# A nanobody against a bacterial ubiquitin-like domain

The target is a ubiquitin-like domain-containing protein from bacteria.

Target sequence: MPKINVTIIDATGNKEQEAALPDDAPISRIMEVLLPKMKMPLTGPDNEPLSYKFHHKASGRQLKDSQTLSEAGVKEGDVLRLHPEITAG

Starting nanobody, numbered sequentially along the chain: QVQLQESGGGLVQAGDSLRLSCAASGRYQKYDPMGWFRQAPGKEREFVAASGNYGTETDSVKGRFTISRNNAKNTVYLQMNSLKPEDTAVYYCVAYEVIELSDDDDKIDLLYWGQGTQVTVSS

All structures and effects described here come from computation, and none has been measured experimentally.

## CDR3 across the target's surface

What happens when the nanobody's CDR3 loop takes the replacements Ile99Ala and Ile108Trp together?

Prediction: The variant ranks far worse than the baseline, which for now is the starting design. Ile99 normally rests against the target's helix at Val33 and Lys37, and Ile108 against the target's Leu21 and Val33. The variant cannot be placed reliably. Alanine may leave a gap, tryptophan may be too bulky, or both.

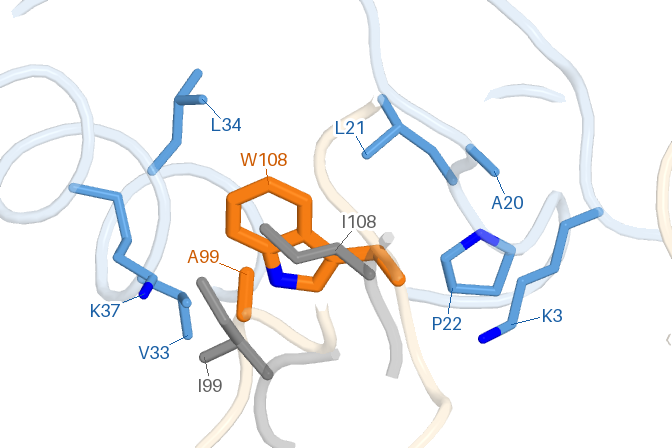
Ile99Ala and Ile108Trp near the target's Leu21, Val33 and Lys37, with old side chains gray, new ones orange and target residues blue. Throughout, dashed lines are the polar contacts of just the one model drawn; the description keeps to bonds found in a majority of the models.

How does Leu110Gln, later in CDR3, fare?

Prediction: It is strongly disfavored by the calculation. Leu110 lies against the target's Gln17, on a strand, and Lys37, on the helix, whereas glutamine yields no dependable model of the complex. Both target residues have polar tips but hydrocarbon stems, which probably suit leucine better than an amide.

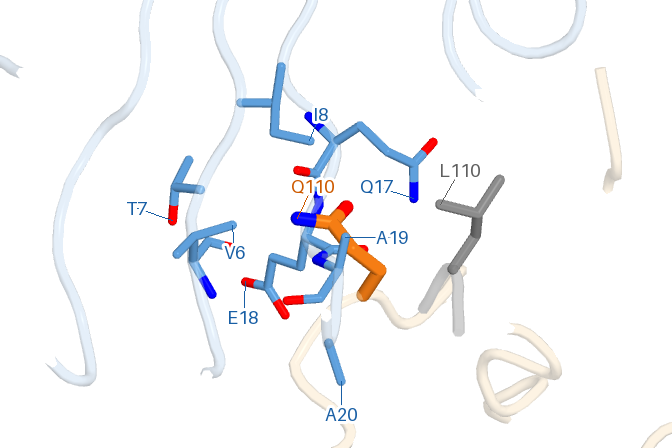
Leu110Gln, overlaid on the baseline's pose, near the target's Gln17, Glu18 and Ala19.

What about Asp106Asn together with Leu110Asn?

Prediction: The modelled interaction gets much weaker. Asp106 touches the target's Pro22 and sits near the like-charged Asp24, so neutralizing it could ease a repulsion. Yet no convincing arrangement emerges. The glutamine result makes the loss of Leu110 the likelier cause, although Asp106Asn is not tested alone.

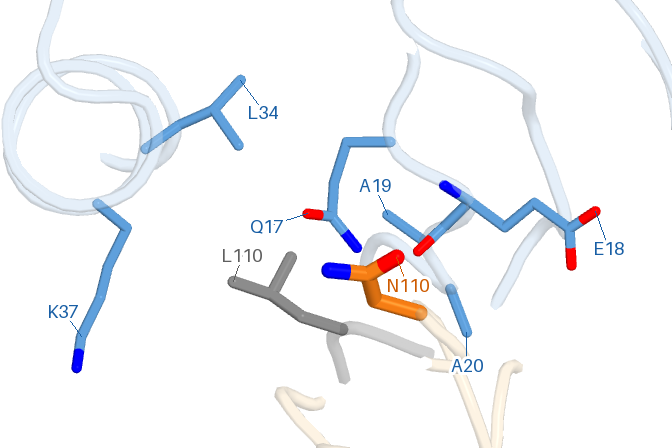
Leu110Asn, overlaid on the baseline's pose, near the target's Gln17, Ala19, Leu34 and Lys37.

## The strand edge

What follows from pairing Asp103Leu with Leu111Pro, both in CDR3?

Prediction: This variant is predicted to be highly deleterious. Asp103 only grazes the target's Arg29, but Leu111 makes backbone hydrogen bonds to the target's Gln17 and Glu18 and also leans on Glu18. The variant's position on the target is uncertain. Proline lacks a backbone NH and fits poorly into paired strands, which makes it the main suspect of the two.

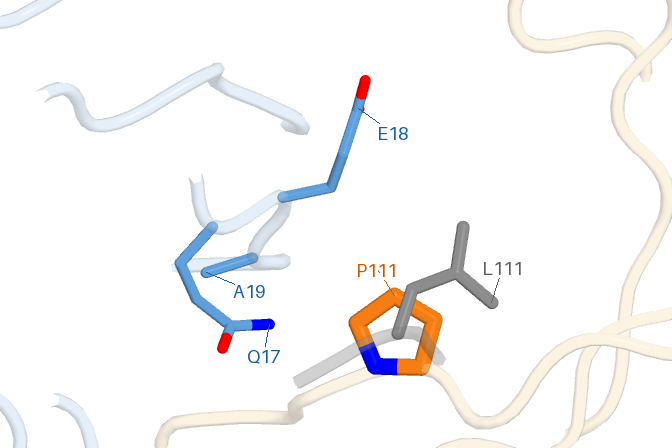
Leu111Pro beside the target's Gln17, Glu18 and Ala19.

And Leu111Ser on its own?

Prediction: It ranks far worse, so the starting design remains the baseline. Serine has the backbone NH needed for leucine's hydrogen bonds, yet the model finds no trustworthy fit. This suggests that the side chain matters too, perhaps because a nonpolar group against the target's Glu18 shields the paired backbones from water.

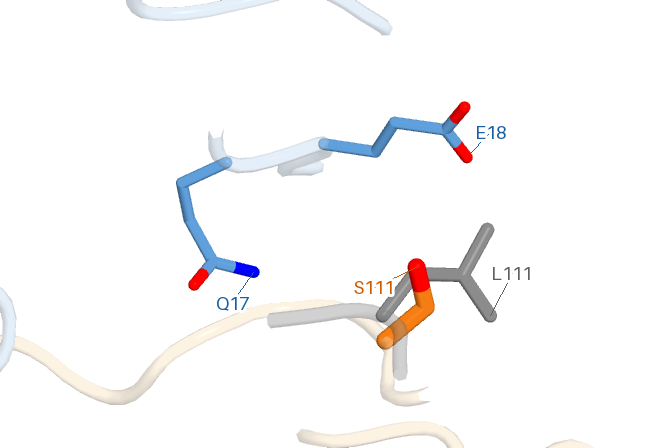
Leu111Ser, overlaid on the baseline's pose, beside the target's Gln17 and Glu18.

What does Lys107Tyr do in the middle of CDR3?

Prediction: It is predicted to boost binding, and the variant becomes the baseline. Lys107 has a backbone hydrogen bond to the target's Lys3, a strand residue, while tyrosine instead packs against that lysine. An aromatic ring is a good partner for a lysine's long stem, and removing a positive charge near Lys3 may also help.

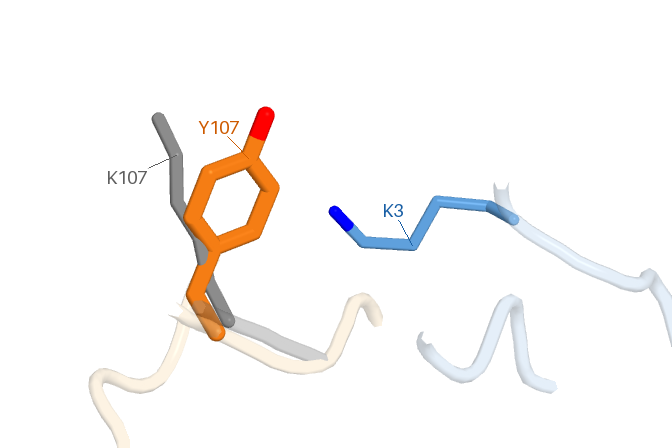
Lys107Tyr next to the target's Lys3.

With Tyr107 in place, how do Asp109Ser and Leu111Ile fare together?

Prediction: The variant ranks better, and both replacements join the baseline. Ser109 keeps aspartate's backbone hydrogen bond with the target's Ala20. Ile111 keeps leucine's bonds to the target's Gln17 and Glu18, and extends its packing from Glu18 and Ala19 to Ala20. The nanobody's Asp106 also gains a salt bridge with the target's Lys3. Isoleucine's preference for strands may contribute, but neither replacement can be credited alone.

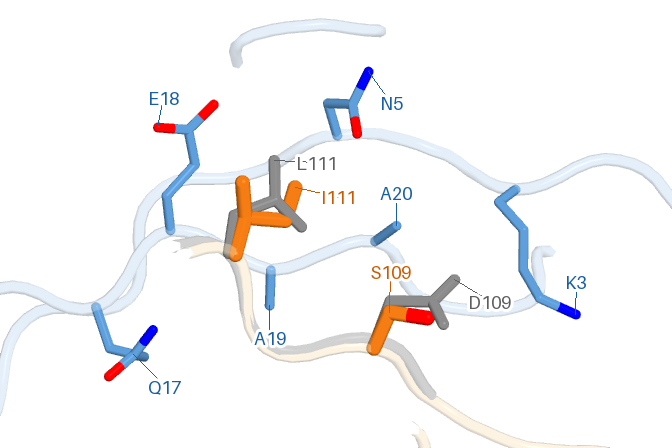
Asp109Ser and Leu111Ile along the target's Glu18, Ala19 and Ala20, with Lys3 also drawn.

## The helix face

What effect does Leu110Phe have?

Prediction: It is predicted to be neutral, and leucine stays. The ring keeps leucine's contacts with the target's Gln17 and Lys37 and also reaches Ala19, Leu34 and Met38. There is evidently room for a larger nonpolar group, though the contacts do not explain why the extra packing brings no gain.

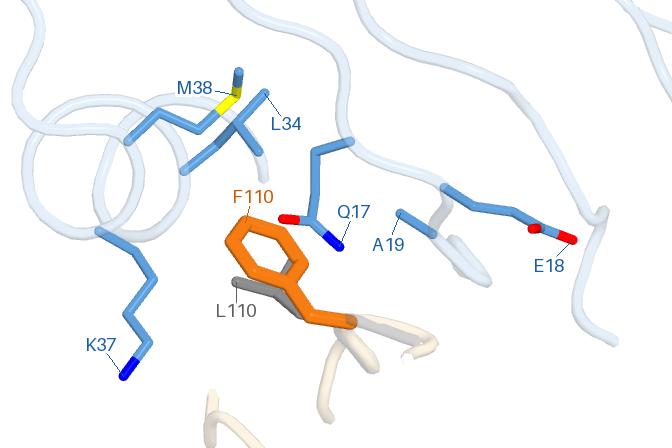
Leu110Phe among the target's Gln17, Ala19, Leu34, Lys37 and Met38.

How do Ile99Leu and Asp106Glu compare with the baseline?

Prediction: The pair ranks about the same and is not kept. Leu99 covers the target's Val33 and Lys37 as isoleucine does. Glu106 gives up aspartate's salt bridge with the target's Lys3 and its contact with Pro22, while staying near the negative Asp24. Those lost contacts appear to matter little, unless Leu99 compensates for them.

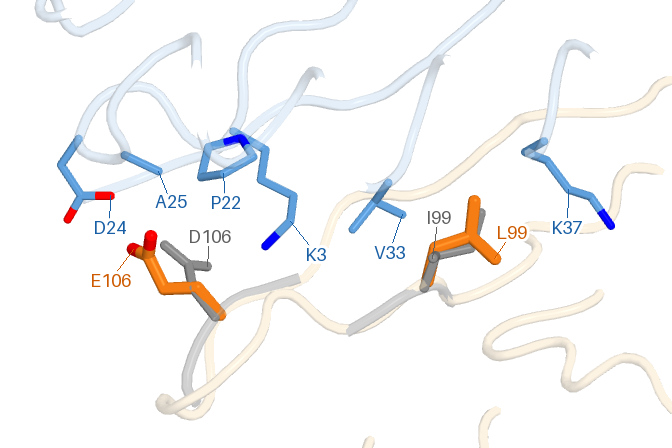
Ile99Leu and Asp106Glu with the target's Lys3, Pro22, Asp24, Val33 and Lys37.

What if the replacement is Leu110Ile?

Prediction: The modelled interaction is essentially unchanged, so the baseline stands. Isoleucine meets the same target residues as leucine, Gln17 and Lys37. Taken with the phenylalanine and glutamine variants, this suggests that hydrophobic character counts for more here than exact shape.

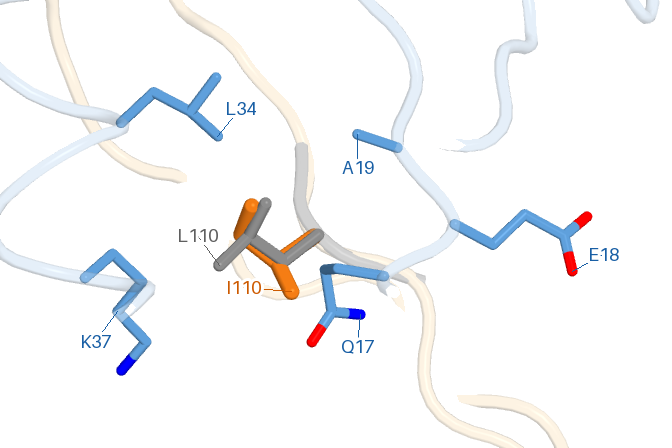
Leu110Ile near the target's Gln17 and Lys37.

Earlier in CDR3, what comes of Leu101Ile?

Prediction: The calculation has no clear preference, and Leu101 is retained. Leucine spans Arg29 and Val33 of the target's helix, while isoleucine touches only Arg29. The nanobody's Asp103, which has a salt bridge to Arg29 in the current baseline, loses it. Neither lost contact seems essential.

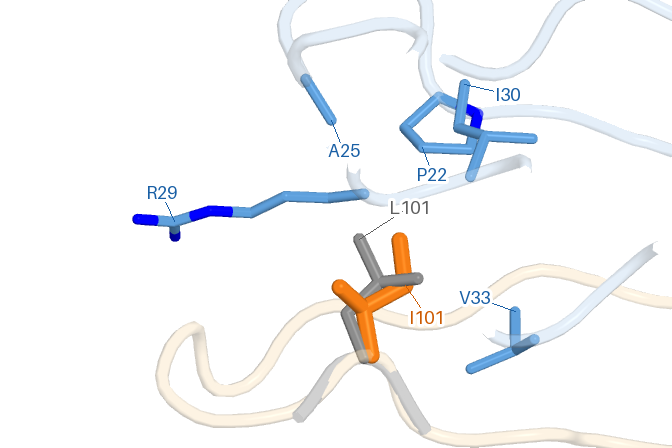
Leu101Ile near the target's Arg29 and Val33.

And Leu101Phe at the same position?

Prediction: It ranks level with the baseline and is set aside. Phenylalanine keeps leucine's contacts with the target's Arg29 and Val33 and adds Pro22, Ala25 and Ile30. With neither less nor more packing shifting the outcome, this position seems to accept a range of nonpolar shapes.

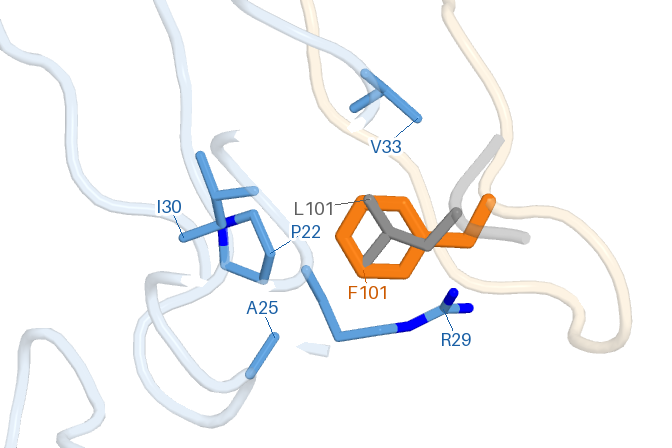
Leu101Phe among the target's Pro22, Ala25, Arg29, Ile30 and Val33.

What does Asp103Tyr change?

Prediction: It is predicted to leave binding much as it is, so aspartate remains. Asp103 packs against the target's Arg29 and pairs with its charge, whereas tyrosine hardly reaches it. The nanobody's Asp104 also forms a salt bridge with Arg29, which may make Asp103 dispensable.

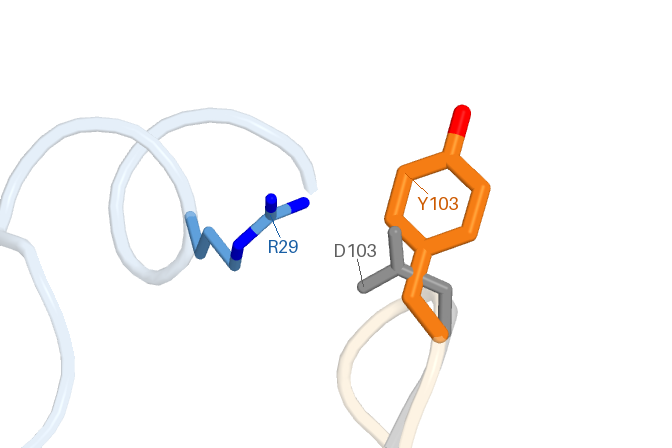
Asp103Tyr beside the target's Arg29.

How does Glu97Pro, at the beginning of CDR3, fare?

Prediction: The variant ranks far worse and is dropped. Glu97 forms a salt bridge with the target's Lys37, while proline makes no lasting contact with the target. Losing the charge pair probably hurts, and proline's rigid backbone may also disturb the base of the loop.

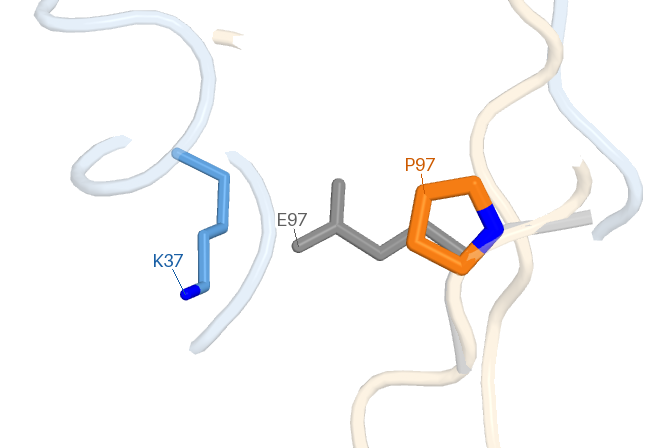
Glu97Pro near the target's Lys37.

## The two flanks of CDR3

What happens with Ser102Pro and Ser109Ala together?

Prediction: The combination is predicted to be neutral and is not carried forward. Ser102 hydrogen-bonds to Glu32 on the target's helix. Pro102 trades this for a backbone hydrogen bond to the target's Arg29 and packing on Val33. Ala109 pairs with the target's Ala20 just as serine does, as expected for a bond between backbones.

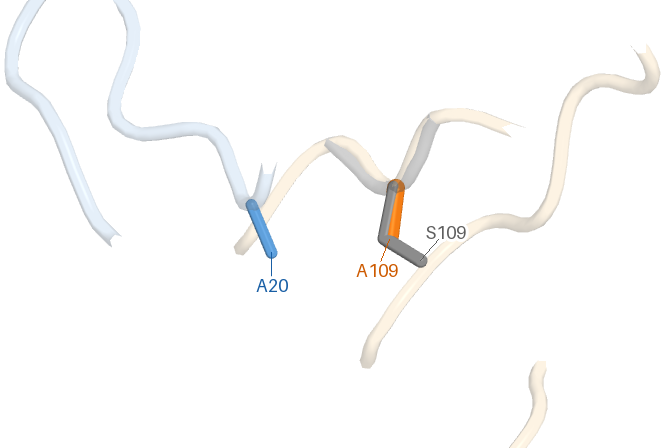
Ser109Ala opposite the target's Ala20.

What is the effect of Ile111Lys?

Prediction: It is predicted to diminish binding, so Ile111 stays. Lysine keeps the backbone bonds to the target's Gln17 and Glu18 and still lies against Glu18, but forms no salt bridge with it. The packing on the target's Ala19 and Ala20 disappears, and the nanobody's Ile108 loses touch with the target's Ile30. As with serine, a suitable backbone seems insufficient without a hydrophobic side chain.

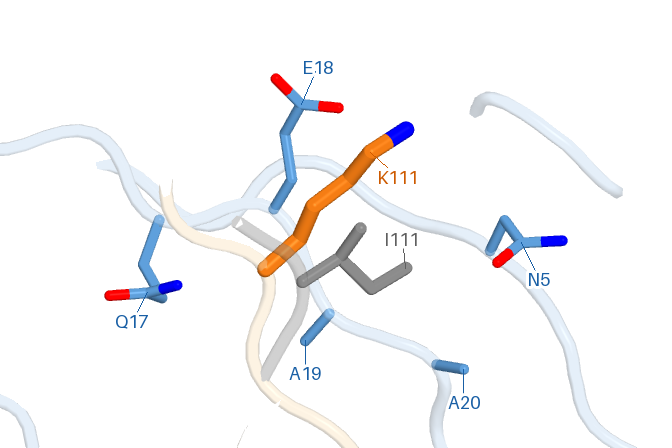
Ile111Lys along the target's Gln17, Glu18, Ala19 and Ala20.

What if Ser102Pro is combined with Asp106Glu?

Prediction: The ranking barely moves, and the baseline is kept. This time Pro102 merely brushes the target's Arg29, Glu32 and Val33, without serine's hydrogen bond. Glu106 again loses the contacts with the target's Lys3 and Pro22 and remains close to Asp24. Both positions appear tolerant.

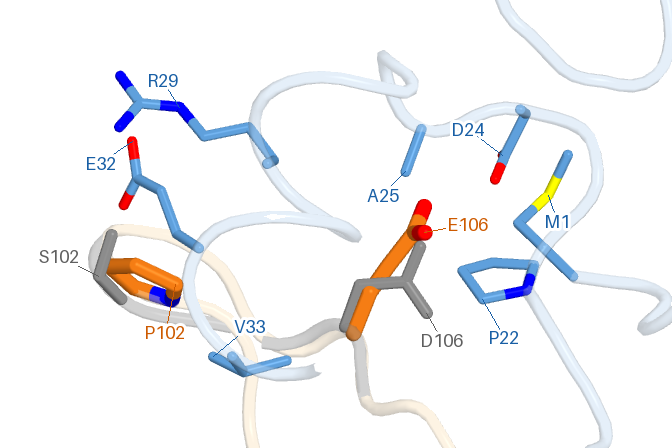
Ser102Pro and Asp106Glu with the target's Pro22, Asp24, Arg29, Glu32 and Val33.

What does Ser102Gly do by itself?

Prediction: It is neither favored nor disfavored by the calculation, and serine stays. Glycine loses the bond to the target's Glu32 and has no consistent contact of its own. Nearby, the nanobody's Leu101 gains a backbone hydrogen bond to the target's Arg29, while Asp103 loses its salt bridge there. This stretch of the loop seems able to swap polar contacts at little cost.

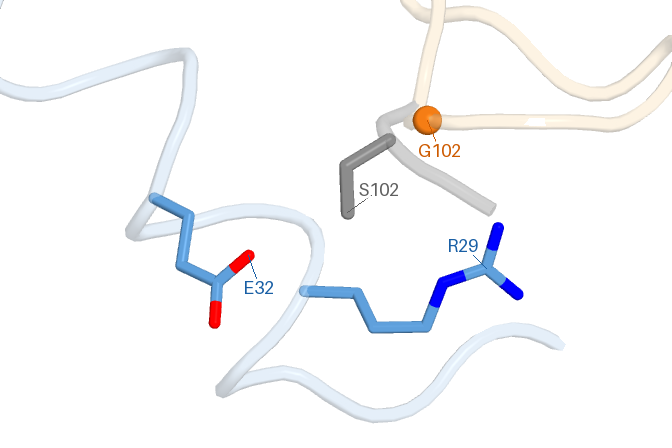
Ser102Gly near the target's Arg29 and Glu32.

How does Glu97Arg compare with the baseline?

Prediction: The modelled interaction gets weaker, and Glu97 is retained. The salt bridge with the target's Lys37 gives way to two positive charges side by side, and the nanobody's Arg27 comes near the target's Lys39, another like-charged pair. The nanobody's Leu101, Ile108 and Leu110 lose their packing on the target's Arg29, Ile30 and Lys37, respectively. Since proline also fares badly here, the acidic partner for Lys37 probably helps seat the loop.

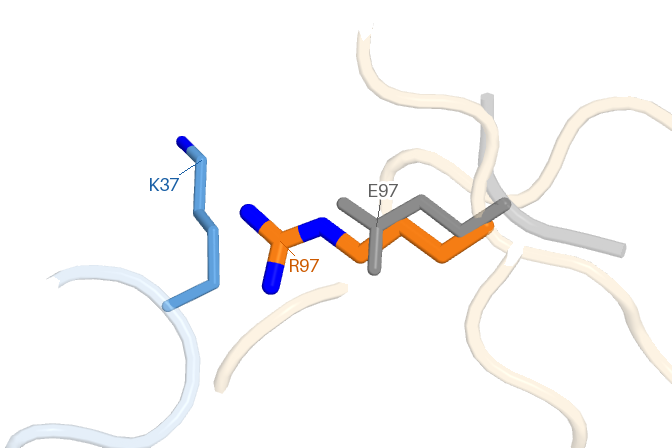
Glu97Arg near the target's Lys37.

## The whole interface

The best design carries Lys107Tyr, Asp109Ser and Leu111Ile. It ranks far better than the starting nanobody, and its interface is modelled with confidence.

Final sequence: QVQLQESGGGLVQAGDSLRLSCAASGRYQKYDPMGWFRQAPGKEREFVAASGNYGTETDSVKGRFTISRNNAKNTVYLQMNSLKPEDTAVYYCVAYEVIELSDDDDYISLIYWGQGTQVTVSS

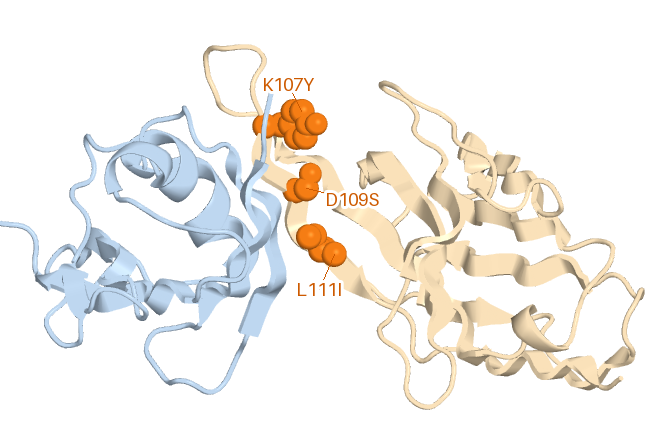
The final complex, with the target pale blue, the nanobody pale orange and the side chains that differ from the start as orange spheres.

What, then, does this target want from a binder?

The predictions favor a CDR3 that pairs with the target's strand from Gln17 to Ala20 while covering the neighboring helix. Binder positions 109 and 111 supply the backbone hydrogen bonds. Position 109 can be small, as serine or alanine, while 111 does best with isoleucine or leucine. Position 110 needs a hydrophobic side chain between the target's Gln17 and Lys37, and leucine, isoleucine and phenylalanine all serve.

Around the target's Val33, the favored designs keep medium-sized aliphatic residues at binder positions 99 and 108. The calculation also prefers glutamate at 97, facing the target's Lys37, and tyrosine over lysine at 107, against the target's Lys3. The nanobody's Asp104 and framework Trp113 bond to the target's Arg29 and Glu18, respectively, but their importance is untested.

Binder positions 101, 102, 103 and 106 allow some freedom, and extra aromatic contacts at 101 or 110 bring no predicted gain. The predictions argue against polar amides at 110, against serine, lysine or probably proline at 111, against proline or arginine at 97, and against combining alanine at 99 with tryptophan at 108.